# Editing a nanobody against a TfoX N-terminal domain-containing protein

The target is a TfoX N-terminal domain-containing protein from Micromonosporaceae.

Target sequence: MPSRKVSTPQWEQLLAAVQDLHPEVTSGAMFGMPCAKAGGKAFMGSFDGGAVFKLDEPTRGQALSLAGSELFDPSGGRPMREWIVVGVHHQDRWITFAQAALDKVRPA

Starting nanobody binder, numbered sequentially along the chain: QVQLVESGGGLVQPGRSLRLSCAASGYPVSVLDMAWYRQAPGKQRELVASILVSGSTEYADSVKGRFTISRDNGKNTVYLQMNSLKPEDTAVYYCNVYYGKYWGQGTQVTVSS

Structure prediction before any mutation:
Amino acid sequence: MPSRKVSTPQWEQLLAAVQDLHPEVTSGAMFGMPCAKAGGKAFMGSFDGGAVFKLDEPTRGQALSLAGSELFDPSGGRPMREWIVVGVHHQDRWITFAQAALDKVRPA
Amino acid sequence: QVQLVESGGGLVQPGRSLRLSCAASGYPVSVLDMAWYRQAPGKQRELVASILVSGSTEYADSVKGRFTISRDNGKNTVYLQMNSLKPEDTAVYYCNVYYGKYWGQGTQVTVSS
Repeated sequence: MPSRKVSTPQWEQLLAAVQDLHPEVTSGAMFGMPCAKAGGKAFMGSFDGGAVFKLDEPTRGQALSLAGSELFDPSGGRPMREWIVVGVHHQDRWITFAQAALDKVRPA
Repeated sequence: QVQLVESGGGLVQPGRSLRLSCAASGYPVSVLDMAWYRQAPGKQRELVASILVSGSTEYADSVKGRFTISRDNGKNTVYLQMNSLKPEDTAVYYCNVYYGKYWGQGTQVTVSS
């Protein structure tokens, strides 16, 4: 497999949908991974053919419970506990996780 | 921020029907996975029905064939149609978004003769 940190068509669809709903969202990179940011803070990204979301409880637990979901571990040894990788076979749930993640990083 | 307001609860006799409404503001319901939960006295809150952005639905076994979740994008509202109500359906019903993150205040359903 090539790099696990590449953009996919499904990621691009998610990013476009989120930007249509929330024009303040910009694209960028985090640890070489394509990501979306609000106010300079990354909240989701393209990883391993799926998408990764920065989430709070209880949403984080629900995302992790989906078959094939994992804690985000871009270095292979120290998972980032707030970030959940959700595979492409659950992409119908991505827009909800994206909006939950955006709400986490938005100013109150 | 999503705000949710439930309505449509009440006291009904067994065998009757009710329709609950969950009016959302802040985001269109067309882009939210949404669910109904219920909580009876002394029990944990349990999932009743969910509707995904895709339109896919799921139901608790105890309500399959009797309850229907639906969405009206024009009214930004999710519904729970509850047919053939039983005393064991008595609970406060809550609608929810983001897999438990945002809740409404709940609406009481009481099924009693």

All structures and outcomes here are computed rather than measured, so real binding may differ.

## Trial 1: L to A at position 52, G to E at position 100

Q: How does the binder fare with these edits in CDR2 and CDR3?

A: Predicted binding is reduced, and the variant has no reliable pose. Binder L52 originally grazes target D92 and R93, while binder G100 lies near target P58. Lost bulk at 52 or added bulk and charge at 100 could be responsible. The starting design remains the running best.

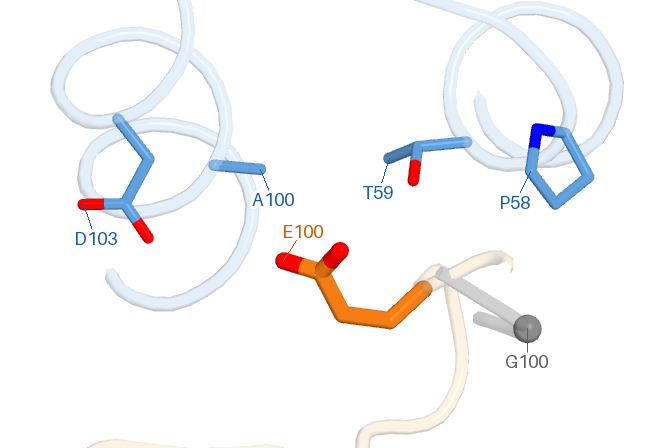
G to E at position 100, overlaid on the earlier pose near target P58 and T59, with the old side chain gray, the new one orange and target residues blue. These views use one predicted model apiece and draw its polar contacts as dashes; the text counts only contacts that most of the models share.

## Trial 2: Y to D at position 99

Q: What follows from putting an acid at this CDR3 position?

A: The edit reduces predicted binding. Binder Y99 rests against target Q62, R93 and F97 and hydrogen bonds to R93. Aspartate could in principle pair with that arginine, but the model cannot place the variant confidently, suggesting that the ring's broad surface matters more. Y99 stays.

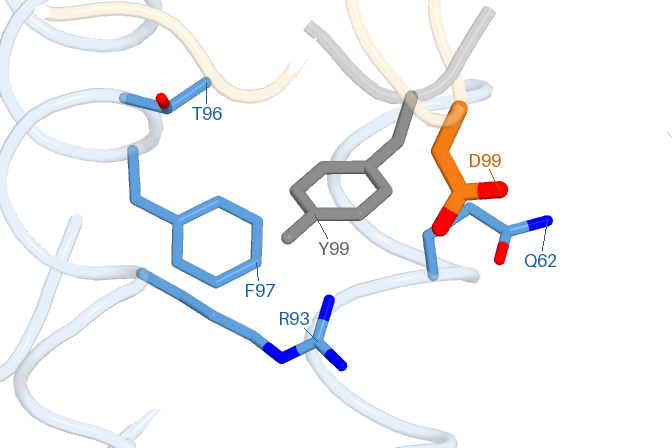
Y to D at position 99, overlaid on the earlier pose beside target Q62, R93 and F97.

## Trial 3: G to S at position 100

Q: What does a small side chain do here?

A: Predicted binding is reduced, with no dependable pose. Binder G100 only brushes target P58, so contacts explain little. Glycine permits backbone angles that other residues resist, and CDR3 may need that freedom. It is retained.

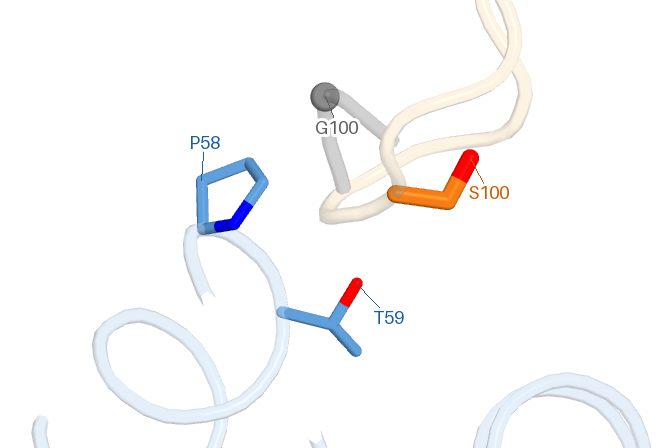
G to S at position 100, overlaid on the earlier pose near target P58 and T59.

## Trial 4: V to L at position 53, Y to F at position 98

Q: How do these conservative edits fare together?

A: They reduce predicted binding and leave the pose uncertain. Binder V53 sits against target I95, while binder Y98 lies across target T96, Q99 and A100, its backbone hydrogen bonded to T59. Leucine adds length and phenylalanine removes a hydroxyl, but their effects cannot be separated here. Neither is kept.

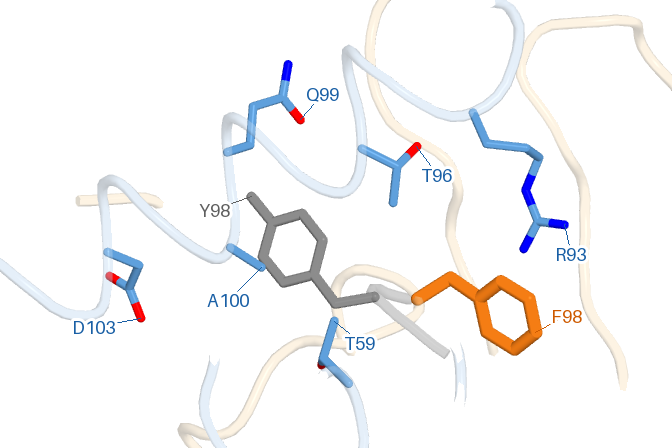
Y to F at position 98, with target T59, T96, Q99, A100 and D103.

## Trial 5: Y to W at position 99

Q: What happens with a larger ring?

A: Predicted binding is improved. Binder W99 still lies against target Q62 and R93, though tyrosine's hydrogen bond to R93 and contact with F97 disappear. Next door, binder Y98 gains packing against target D103. The broad indole may seat CDR3 more favorably. This becomes the running best.

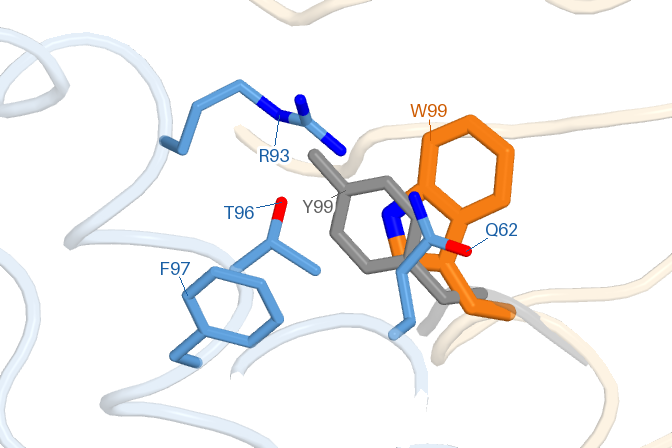
Y to W at position 99, with target Q62, R93, T96 and F97.

## Trial 6: Y to K at position 98, W to E at position 99

Q: What is the effect of exchanging both rings for charges?

A: Predicted binding is greatly reduced, and no trustworthy pose emerges. Binder Y98 and W99 cover target helix residues including Q62, R93, T96 and A100. Flexible, charged side chains probably replace that flat surface poorly, despite the opposite charges nearby. Both edits are dropped.

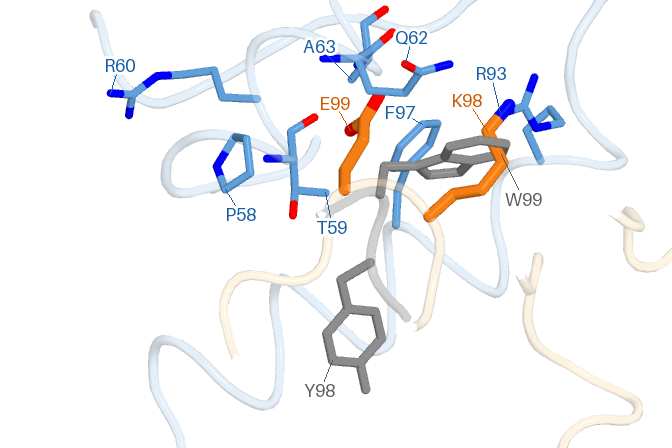
Y to K at position 98 and W to E at position 99, overlaid on the earlier pose near target T59, Q62 and R93.

## Trial 7: L to R at position 52, Y to H at position 98

Q: How does the design respond to these more polar residues?

A: It shows greatly reduced predicted binding and no settled pose. Binder L52 now leans on target R93, which could repel another arginine. Histidine offers a smaller, more polar ring against target T96, Q99 and A100. Either could contribute, and the running best stands.

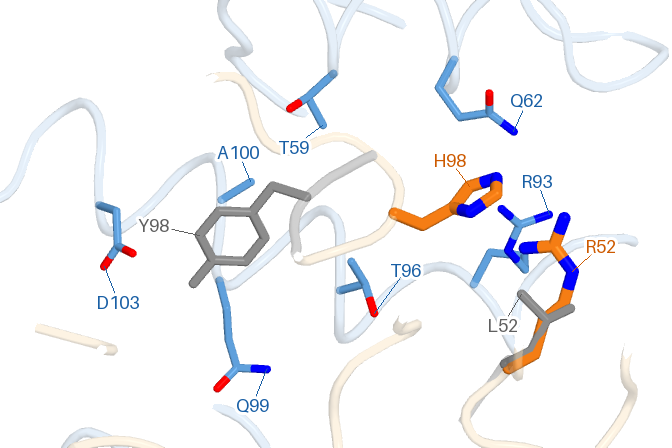
L to R at position 52 and Y to H at position 98, overlaid on the earlier pose near target R93, T96 and Q99.

## Trial 8: P to Q at position 28, Y to P at position 98

Q: What comes of removing a proline from CDR1 and adding one to CDR3?

A: Predicted binding is sharply reduced, leaving the placement unresolved. Binder P28 hardly reaches target L21, though it may stiffen CDR1. Proline at 98 removes the aromatic ring and constrains a backbone that hydrogen bonds to target T59. That seems the likelier cause, but it is not isolated. Neither edit continues.

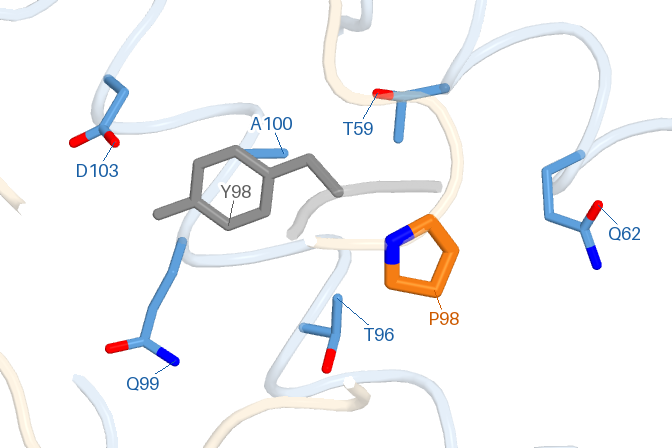
Y to P at position 98, overlaid on the earlier pose near target T59, T96, Q99 and A100.

## Trial 9: L to I at position 32, Y to F at position 98

Q: What do a leucine isomer and a ring without its hydroxyl do together?

A: The pair improves predicted binding. Binder I32, like leucine, just skims target T96 and Q99. Binder F98 keeps the ring packing and backbone bond to target T59 but gives up tyrosine's hydrogen bond to D103. That target aspartate gains a salt bridge with binder K101 and a hydrogen bond with binder Y102. Meanwhile, binder Y27 loses its contacts with target H22 and R106 and its hydrogen bond to D103.

The new partners for D103 may outweigh these losses, though neither edit can take sole credit. Phenylalanine also appears in trial 4, so its partner edit or the surrounding sequence apparently matters. Both edits join the running best.

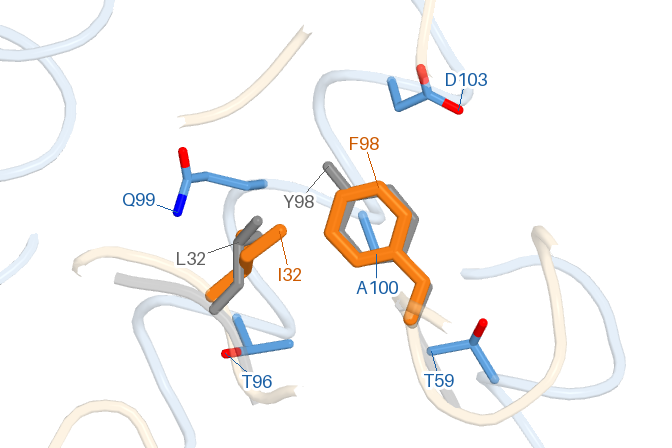
L to I at position 32 and Y to F at position 98, with target T59, T96, Q99, A100 and D103.

## Trial 10: L to F at position 52

Q: How does an aromatic residue fare at this CDR2 position?

A: Predicted binding is greatly reduced, and the pose becomes doubtful. Binder L52 nestles against target R93. Rings can stack on arginine, but this spot may suit leucine's size and shape better, consistent with the paired trials of alanine and arginine. L52 stays.

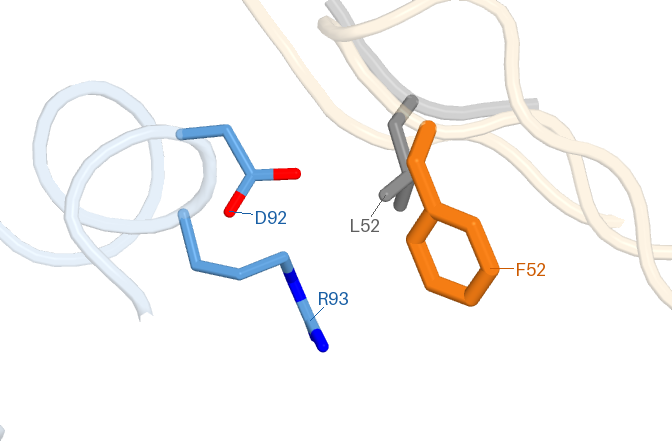
L to F at position 52, with target D92 and R93.

## Trial 11: F to Y at position 98, G to D at position 100

Q: What happens when the hydroxyl returns alongside a new acid?

A: The result is much reduced predicted binding, without a credible pose. Tyrosine at 98 is compatible with earlier designs, so suspicion falls on replacing binder G100 beside target P58. That fits the serine and glutamate trials, though the pairing prevents certainty. Both edits are discarded.

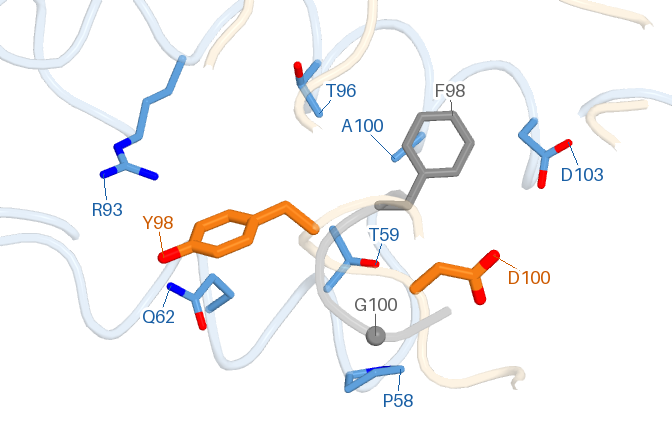
F to Y at position 98 and G to D at position 100, overlaid on the earlier pose near target P58, T59 and D103.

## Trial 12: D to T at position 33

Q: What does a neutral residue do in place of this CDR1 acid?

A: It greatly reduces predicted binding, and the model finds no convincing placement. Binder D33 touches target T96 and hydrogen bonds to it through both backbone and side chain. Threonine is polar too, but probably cannot reproduce the carboxylate's geometry or its attraction to nearby target R93. D33 remains.

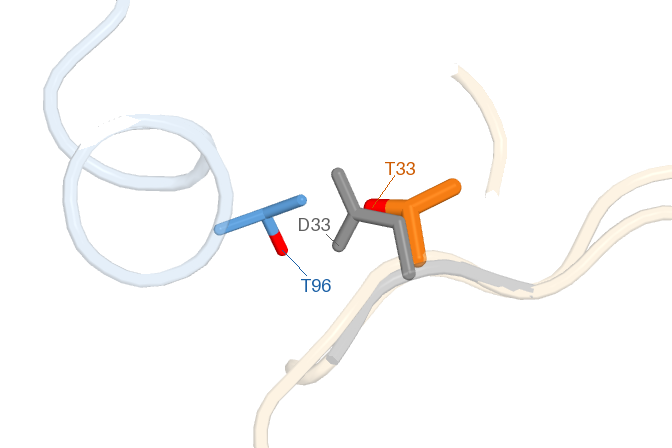
D to T at position 33, overlaid on the earlier pose beside target T96.

## Trial 13: V to M at position 31

Q: What is the effect of a longer nonpolar side chain in CDR1?

A: Predicted binding is improved. Like valine, binder M31 touches target L21 and makes a backbone hydrogen bond to target Q99. The gains are at binder Y27, which recovers its contact with target H22 and both packs against and hydrogen bonds to D103. Flexible methionine may let the loop settle better. The edit enters the running best.

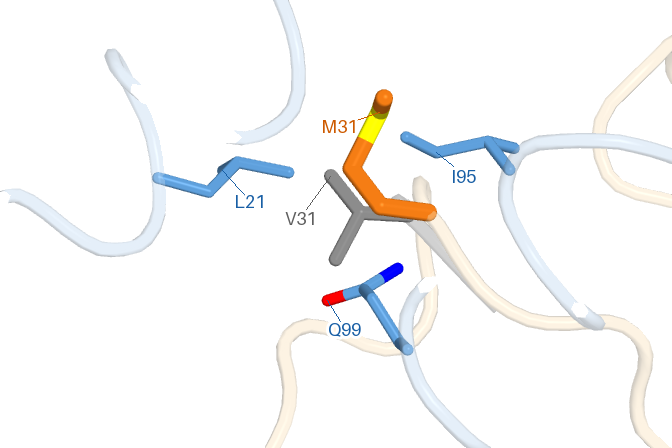
V to M at position 31, with target L21, I95 and Q99.

## Trial 14: Y to G at position 27

Q: What follows from removing this CDR1 side chain?

A: Predicted binding is greatly reduced, with no reliable arrangement of the complex. Binder Y27 fits against target H22, Q99 and D103 and hydrogen bonds to D103 and R106. Glycine offers neither ring nor hydroxyl and probably loosens the loop too. Tyrosine is kept.

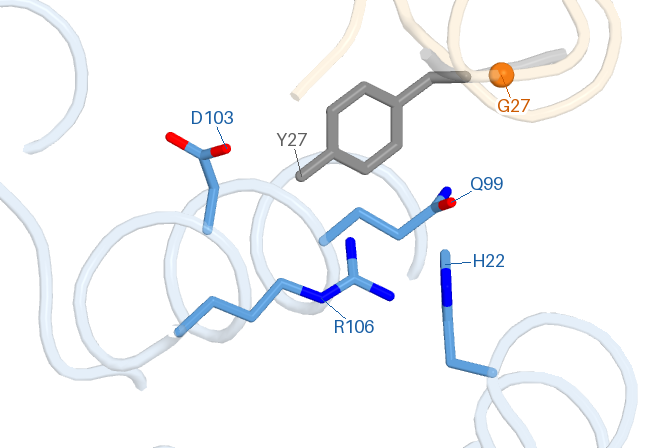
Y to G at position 27, overlaid on the earlier pose near target H22, Q99, D103 and R106.

## Trial 15: M to A at position 31, F to M at position 98

Q: How do these nonpolar replacements fare?

A: Together they greatly reduce predicted binding. Both backbone hydrogen bonds survive, but binder A31 no longer reaches target L21, and binder M98 trades contact with target D103 for T96. Binder K101 gains contact with target A100 but loses its salt bridges to D56 and D103, and binder D33 loses its bridge to target R93. The original side chains may help align these charges, so both stay.

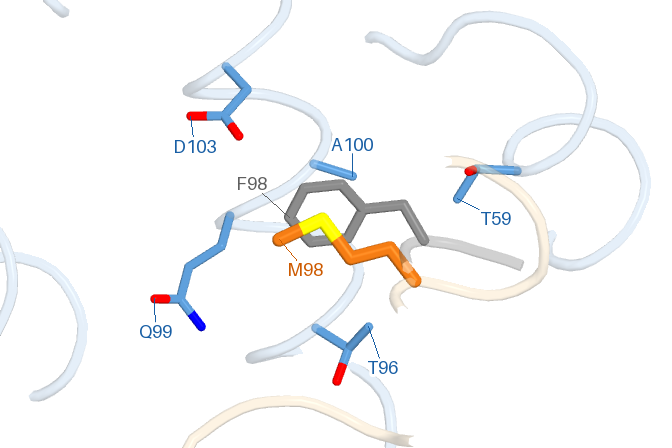
F to M at position 98, with target T59, T96, Q99, A100 and D103.

## Trial 16: W to Q at position 99, Y to K at position 102

Q: What happens when these CDR3 aromatics become flexible, polar residues?

A: Predicted binding is strongly reduced, and the pose is uncertain. Binder W99 rests on target Q62, while binder Y102 touches and hydrogen bonds to target D103. Lysine could attract that acid, but any such benefit seems too small to offset losing both rings. Neither edit is adopted.

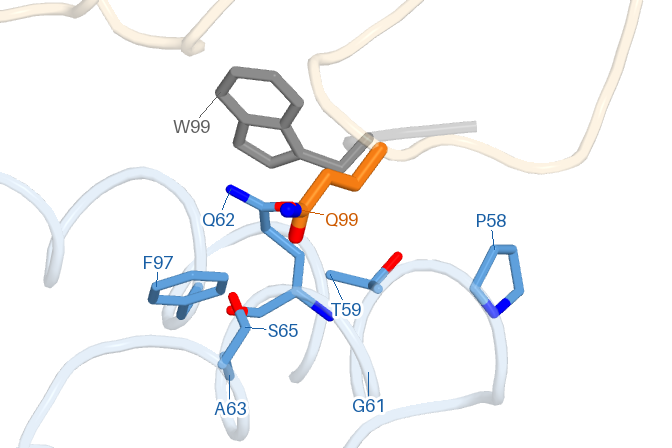
W to Q at position 99, overlaid on the earlier pose near target P58, Q62 and F97.

## Trial 17: M to Q at position 31, W to R at position 99

Q: What do long polar side chains do at these positions?

A: They leave predicted binding greatly reduced, with no clear pose. Glutamine is probably a poorer partner for nonpolar target L21 than methionine. Arginine removes the indole from target Q62 and brings positive charge near target R93. Either could be costly, and the running best holds.

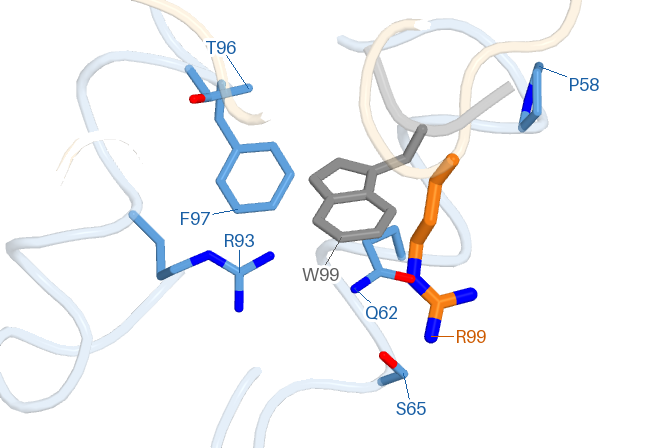
W to R at position 99, overlaid on the earlier pose near target Q62, R93 and F97.

## Trial 18: F to Y at position 98, W to V at position 99

Q: How does tyrosine fare next to a small, branched residue?

A: Predicted binding is greatly reduced, and the variant cannot be placed with confidence. The returning hydroxyl may disturb contacts around target D103, while valine probably covers too little of target Q62. Although the edits are not separated, every nonaromatic residue tried at 99 comes with reduced predicted binding. Both are left out.

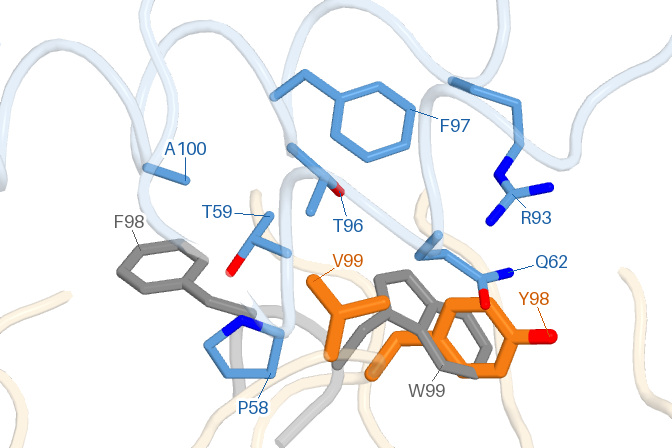
F to Y at position 98 and W to V at position 99, overlaid on the earlier pose near target T59, Q62 and A100.

## What this target wants from a binder

The overall best is the design from trial 13, with a confidently modelled interface and predicted binding greatly improved over the start. It carries V to M at position 31, L to I at position 32, Y to F at position 98 and Y to W at position 99.

Final sequence: QVQLVESGGGLVQPGRSLRLSCAASGYPVSMIDMAWYRQAPGKQRELVASILVSGSTEYADSVKGRFTISRDNGKNTVYLQMNSLKPEDTAVYYCNVFWGKYWGQGTQVTVSS

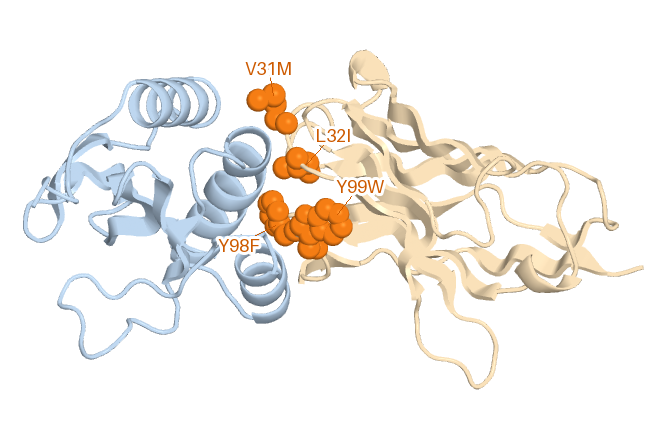
The final complex, with the target pale blue, the binder pale orange and side chains that differ from the start as orange spheres.

The predictions favor aromatic residues against the target's helices: binder F98 over target Q99, A100 and D103, binder W99 on target Q62, and binder Y27 between target H22, D103 and R106. They also favor nonpolar side chains of suitable size, with binder M31 on target L21 and L52 on target R93. Binder V53 meets target I95, but it and I32 are tested only in paired edits.

Polar contacts complete the modelled interface. Binder D33 engages target R93 and T96, binder K101 bridges target D56 and D103, and binder Y102 hydrogen bonds to D103. Backbone bonds link binder positions 31, 33 and 98 to target Q99, T96 and T59, respectively.

The predictions favor keeping binder G100, L52 and D33, and avoiding the loss of rings at 27, 98 and 99, even for a charge that looks complementary.